# Reading a minibinder interface on a DUF4142 protein

The binder covers a largely helical surface, where positively charged side chains mix with hydrophobic ones beside a stretch of loop. That surface belongs to a DUF4142 domain-containing protein from an unclassified Roseivirga.

Target sequence, possibly one domain of the protein: MTLVQAQSNKEAEADSVVFFYASLKMRGGLNVVSPIDSVSLPKKGIKQELFKLNASNRLRFVKFAQKELGDPTLSAKINNRTNILEANGDLRQLKSDLDKFLSQNKGNVYNLLNFIFTKPGGEKALKKETRYE

Starting minibinder, 63 residues: NEIKLLFDMAIDQAKGMNIEDQKIQAKATAEEMMPQAPEEEKDLVKELTKKLYKFVKDEEDKQ

The two are predicted to dock like this:
Amino acid sequence: MTLVQAQSNKEAEADSVVFFYASLKMRGGLNVVSPIDSVSLPKKGIKQELFKLNASNRLRFVKFAQKELGDPTLSAKINNRTNILEANGDLRQLKSDLDKFLSQNKGNVYNLLNFIFTKPGGEKALKKETRYE
Amino acid sequence: NEIKLLFDMAIDQAKGMNIEDQKIQAKATAEEMMPQAPEEEKDLVKELTKKLYKFVKDEEDKQ
Repeated sequence: MTLVQAQSNKEAEADSVVFFYASLKMRGGLNVVSPIDSVSLPKKGIKQELFKLNASNRLRFVKFAQKELGDPTLSAKINNRTNILEANGDLRQLKSDLDKFLSQNKGNVYNLLNFIFTKPGGEKALKKETRYE
Repeated sequence: NEIKLLFDMAIDQAKGMNIEDQKIQAKATAEEMMPQAPEEEKDLVKELTKKLYKFVKDEEDKQ
């Protein structure tokens, strides 16, 4: 995955909406995915913002998956080459990619529908997360 | 340990990037991981950050 559609060459100062989901590929071909979510990020420096979003949510998603699957050793089973965030500026494309992934891995994917990302603009994202707490 | 895992993943992902993106990703990783680490693991984050930055520098020197 790359930061393709979210990267604007026009130096616009406005935000760009990016759609994304998290995934973990475990040894043995088993996968864990989150719902698709979105975030508004400044177009200037958007690569850094996407890398920050990825880094800030990787640990949270791994720990959430450990709790939901009842496996506190799950992190030792994760393939290091897994991309945790898949991101795209085009929601239809991302949905298509995710649907294809789910179809190709039916029976080998856990879908963690209640995971909520921490995002820039934090109060709105945190309110969604605390709904489940 | 999940912190070590995340830094190992960052290095593996960097292998597919150009040097400029590697630098951006390394900075973002270090800045986000330090506040997430419990106090007893902050030295580990510092050490893993050095390893990640060294990886990027080594890649740049191969040009």

The binder's first helix lies against target R58, L59 and the loop, while its second runs along target K47 to S56. Each candidate mutates the baseline, meaning the best binder so far. However plausible they look, all structures and binding effects here are computed, not measured.

## Q25Y and E32Q

I'm curious: do Q25Y and E32Q leave the target bound more firmly in the model than the baseline does?

Prediction: No, less firmly. In the second helix, Y25 still touches target F51 and adds a hydrogen bond to target R58. Q32 keeps its neighbours but gives up a negative charge beside target K52. Elsewhere, binder Q36 loses its hydrogen bond to the target backbone. Either mutation could be responsible.

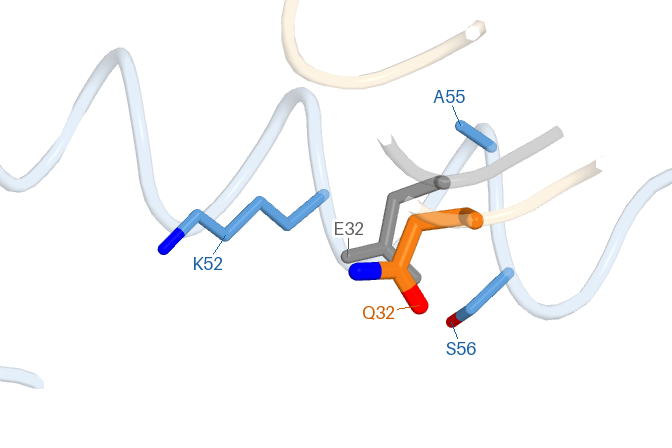
E32Q beside target K52, A55 and S56, with the old side chain gray, the new one orange and target residues blue. Here and below, any dashes link polar atoms that lie close in one sampled model; the discussion ignores those that don't recur across predictions.

## P35K

How is P35K expected to bind compared with the baseline?

Prediction: About the same. Neither proline nor lysine at this second-helix position makes lasting contact with the target, which may explain the indifference. Binder Q36 loses its hydrogen bond without evident cost.

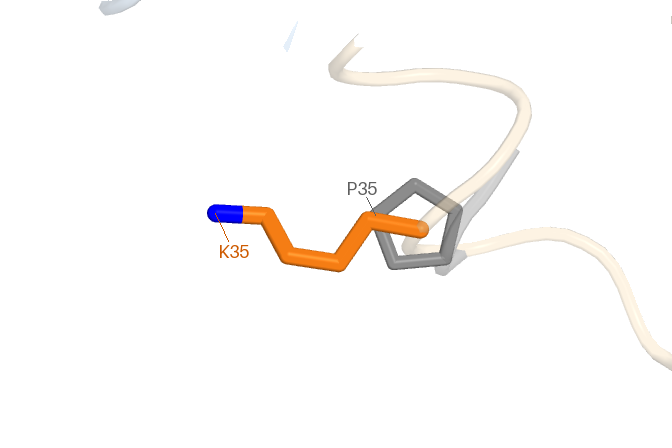
P35K, with no target residue near enough to draw.

## A28D

Is A28D predicted to bind more strongly?

Prediction: No, far more weakly. Binder A28 nestles against target F51 and K52, and with aspartate the model cannot place the binder reliably. A larger, charged group probably fits poorly against the aromatic ring, even with a lysine nearby.

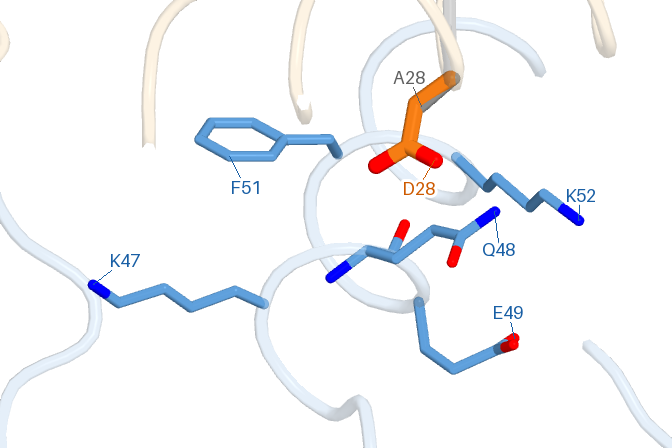
A28D laid onto the baseline's pose, with target K47, Q48, E49, F51 and K52.

## T29K

Does T29K improve predicted binding?

Prediction: No, it is a large regression. Binder T29 only grazes target A55, yet lysine leaves no dependable binding arrangement. A long, positive side chain may crowd this spot or repel nearby target R58.

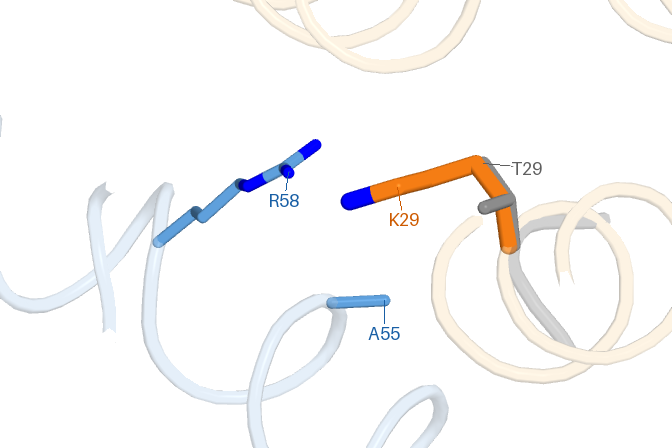
T29K laid onto the baseline's pose, with target A55 and R58.

## E31Q

Would you expect E31Q to hold the target more firmly than the baseline?

Prediction: No, about as firmly. Binder E31 brushes target K52, and glutamine brushes both Q48 and K52. At this fringe of the interface, the charge seems dispensable for now.

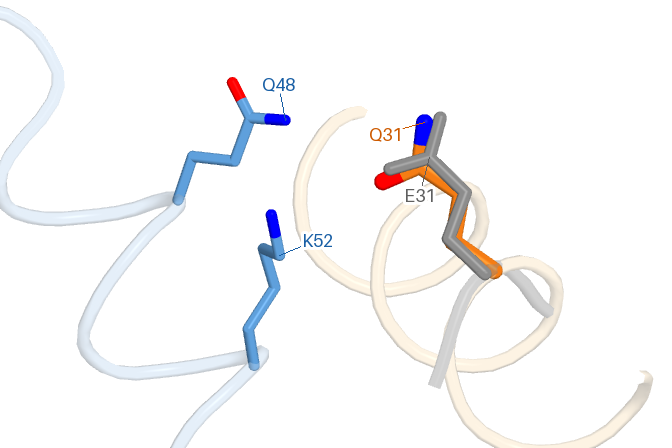
E31Q with target Q48 and K52.

## L5A and E32R

Describe the expected binding of L5A with E32R, relative to the baseline.

Prediction: Far weaker, with no trustworthy placement. Alanine shortens a first-helix side chain that rested on target S75 and I78, while arginine puts positive charge beside target K52. Lost packing and repulsion are both plausible causes.

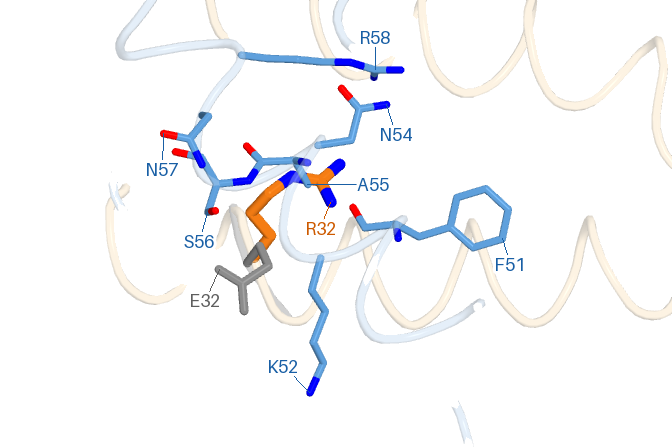
E32R laid onto the baseline's pose, with target F51, K52 and N54 through R58.

## L6Q and I24M

Is the candidate with L6Q and I24M predicted to bind more strongly?

Prediction: Yes, more strongly. Like leucine, binder Q6 lies against target R58 and L59, but it adds hydrogen bonds to R58 and the L59 backbone. Flexible M24 keeps isoleucine's contacts with target Q48 and F51 and also reaches K47. Either could help, and both enter the baseline.

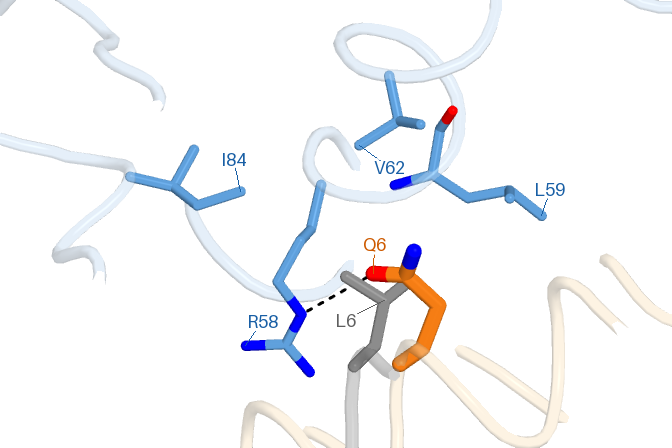
L6Q with target R58, L59, V62 and I84.

## D8R and D21E

Do D8R and D21E represent a computed improvement in binding?

Prediction: No, a regression. Binder position 8 only skims target N80 with either residue. E21 preserves aspartate's salt bridge to target K47 and its contact with F51. The contacts leave this loss unexplained.

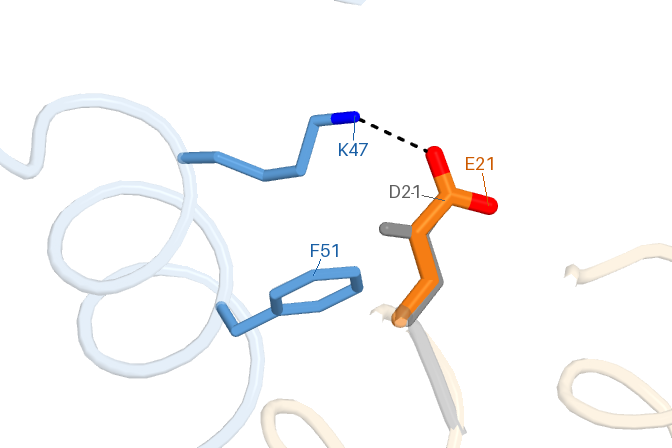
D21E with target K47 and F51.

## Q6D

I'd welcome your view: does Q6D give a firmer modelled hold than the baseline?

Prediction: Yes, firmer. Aspartate trades glutamine's hydrogen bonds for a salt bridge with target R58 and still touches L59. Binder T29 gains a hydrogen bond to R58, and binder M9 shifts from target I84 to V62. Pairing with the arginine's charge is the likely benefit. D6 joins the baseline.

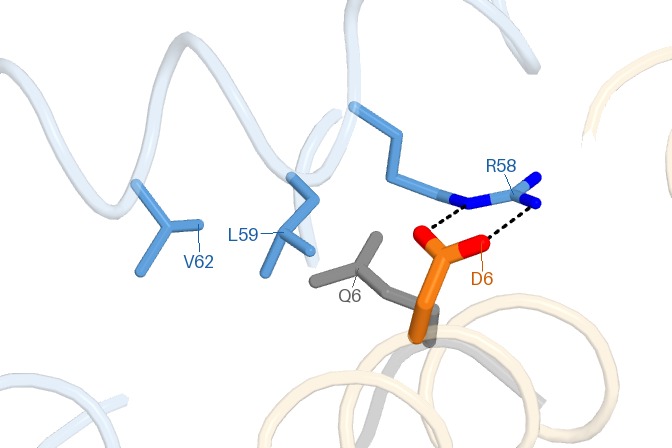
Q6D with target R58, L59 and V62.

## P35K and Q36I

How should P35K with Q36I compare with the baseline in predicted binding?

Prediction: It binds more tightly. Binder Q36 has no persistent target contact in this baseline, whereas isoleucine settles against target S56. K35 stays clear of the target. Since P35K alone was neutral earlier, the added packing is a plausible cause, though Q36I is never tested alone. Both mutations carry forward.

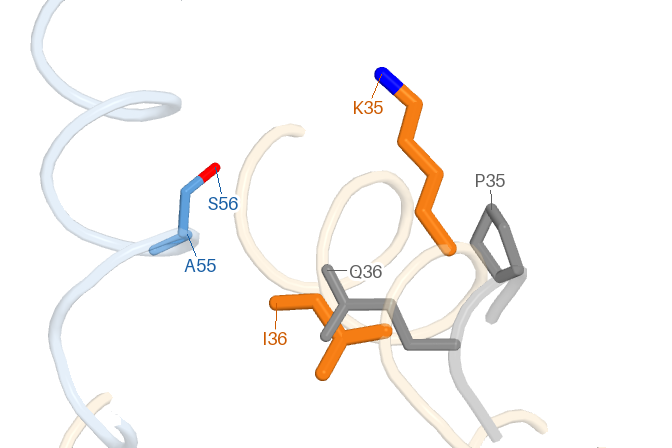
Q36I and P35K with target A55 and S56.

## D6L and K35P

Are D6L and K35P predicted to strengthen binding?

Prediction: No, they weaken it greatly. Leucine touches target R58 and L59 but cannot form the salt bridge, and proline barely reaches target K127. Binder E2 also loses a salt bridge to target K63. The lost charge pairs are plausible culprits, though proline may also disturb the second helix.

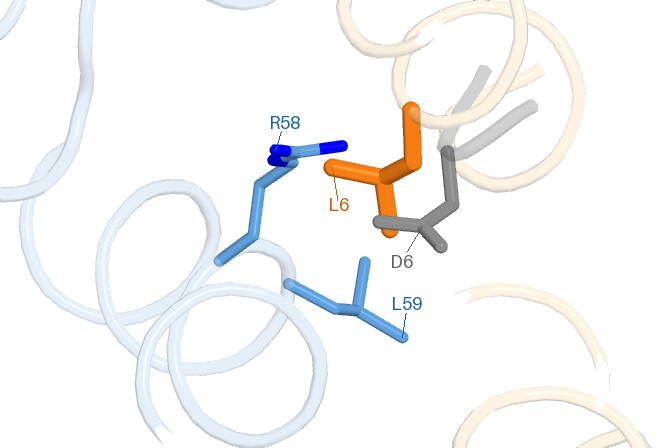
D6L with target R58 and L59.

## D6Q and F7Y

Do D6Q and F7Y improve modelled binding?

Prediction: No, this is a regression. Glutamine again offers target R58 hydrogen bonds in place of a salt bridge, and binder T29 loses its bond to that arginine. Neither residue at binder position 7 steadily contacts the target. The result fits the earlier preference for aspartate, although F7Y may contribute.

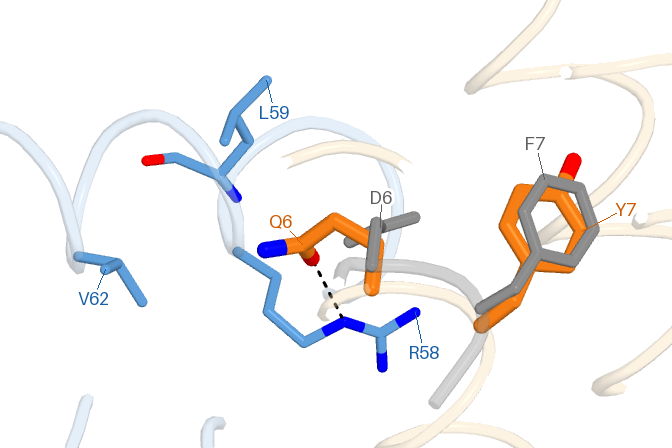
D6Q and F7Y with target R58, L59 and V62.

## D6F and T29F

What do you think: do D6F and T29F make the predicted grip firmer?

Prediction: No, far less firm. Binder F6 lies against target R58, L59 and V62, and F29 against A55 and R58. The salt bridge and hydrogen bond these positions offered R58 are gone. Extra hydrophobic contact apparently cannot replace the arginine's polar partners. The two mutations' shares are unknown.

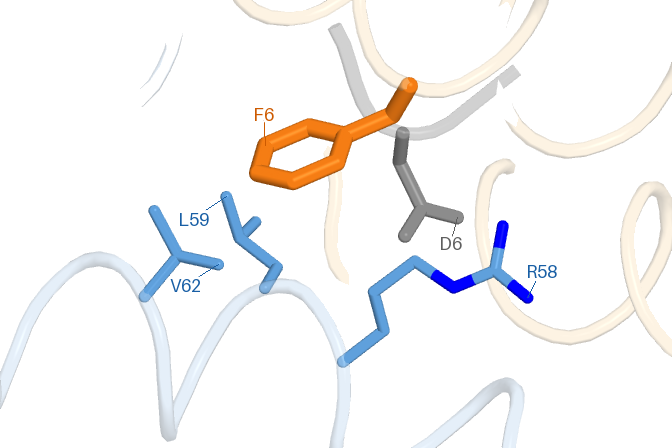
D6F with target R58, L59 and V62.

## A28N and E32N

Describe how A28N with E32N is expected to bind relative to the baseline.

Prediction: Far more weakly, with no reliable docking. Asparagine adds polar bulk where binder A28 meets target F51, echoing A28D without the charge. At binder position 32, it removes charge and reach beside target K52 and A55. Either might disrupt the fit.

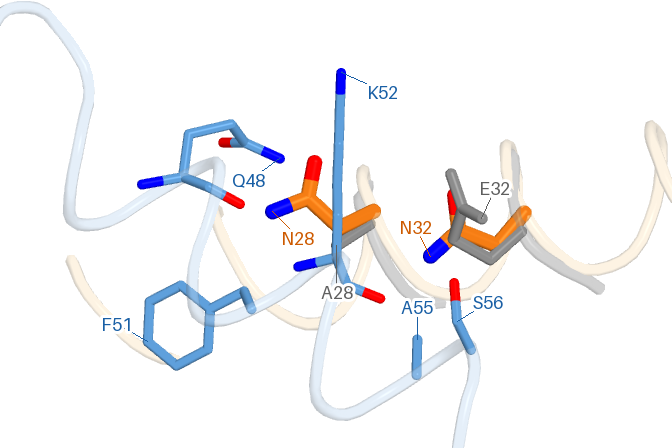
E32N and A28N laid onto the baseline's pose, with target Q48, F51, K52, A55 and S56.

## D21T and E31D

Is the candidate with D21T and E31D predicted to bind more strongly?

Prediction: No, far more weakly. Threonine reduces the salt bridge with target K47 to a hydrogen bond. Binder E31 forms a salt bridge with target K52 in this baseline, but the shorter aspartate loses contact. Losing both charge pairs may explain the drop, although E31Q was tolerated earlier.

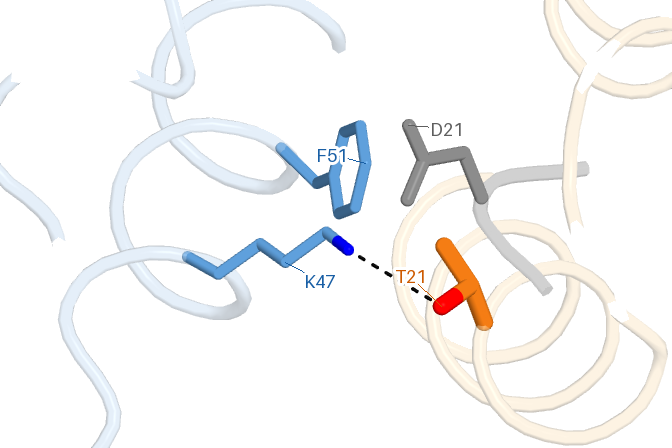
D21T with target K47 and F51.

## M9D and A28D

Do M9D and A28D amount to a predicted improvement?

Prediction: No, a large regression, with no convincing bound arrangement. M9D swaps a hydrophobic side chain lying against target R58 and V62 for a short, charged one. A28D was already severely damaging alone, so this candidate says little about binder position 9.

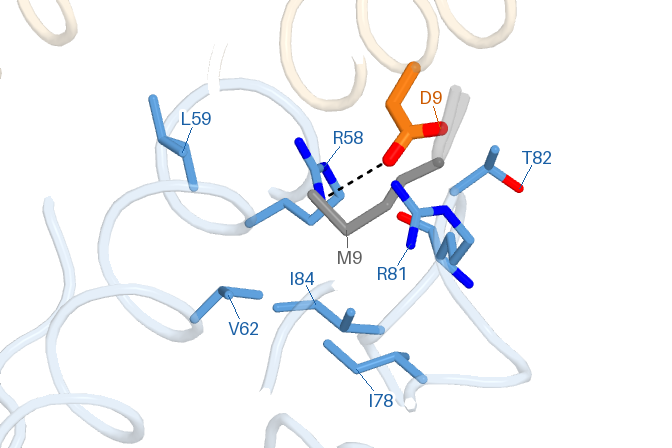
M9D with target R58, L59, V62, I78, R81, T82 and I84.

## What this target wants from a binder

The best design carries L6D, I24M, P35K and Q36I. It has a confidently modelled interface and is predicted to bind far better than the start.

Final sequence: NEIKLDFDMAIDQAKGMNIEDQKMQAKATAEEMMKIAPEEEKDLVKELTKKLYKFVKDEEDKQ

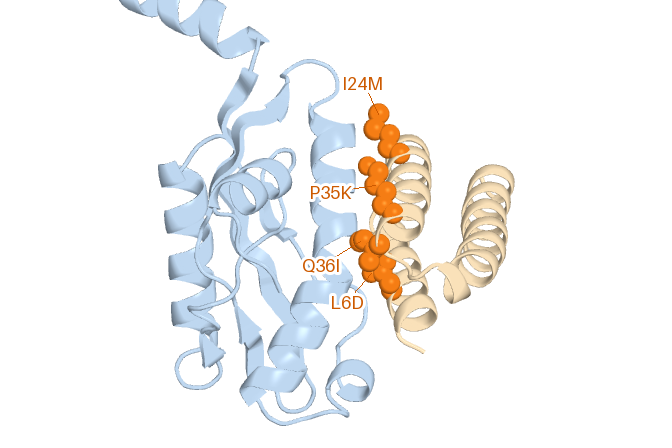
The whole final complex, with the target pale blue, the binder pale orange and side chains that differ from the start as orange spheres.

The predictions favor polar partners for target R58, above all aspartate at binder position 6, supported by hydrogen bonds from Q13 and T29. Other acidic binder residues meet the target's lysines: E2 with K63, D21 with K47, and E31 and E32 with K52. Charge is not the whole story, since E31Q was neutral and the candidate containing D21E lost ground.

They also favor close packing around target F51, with a small alanine at binder position 28 and M17, M24 and Q25 nearby. Binder L5, M9 and I36 add hydrophobic contact with target S75, V62 and S56 respectively. The support for M24 and I36 comes only from paired mutations.

The clearest things to avoid, by these predictions, are aspartate at binder position 28 and lysine at 29. Paired mutations also caution against asparagine at 28, hydrophobic replacements for D6, bulk at 29, and removing the negative charge at 21 or 32.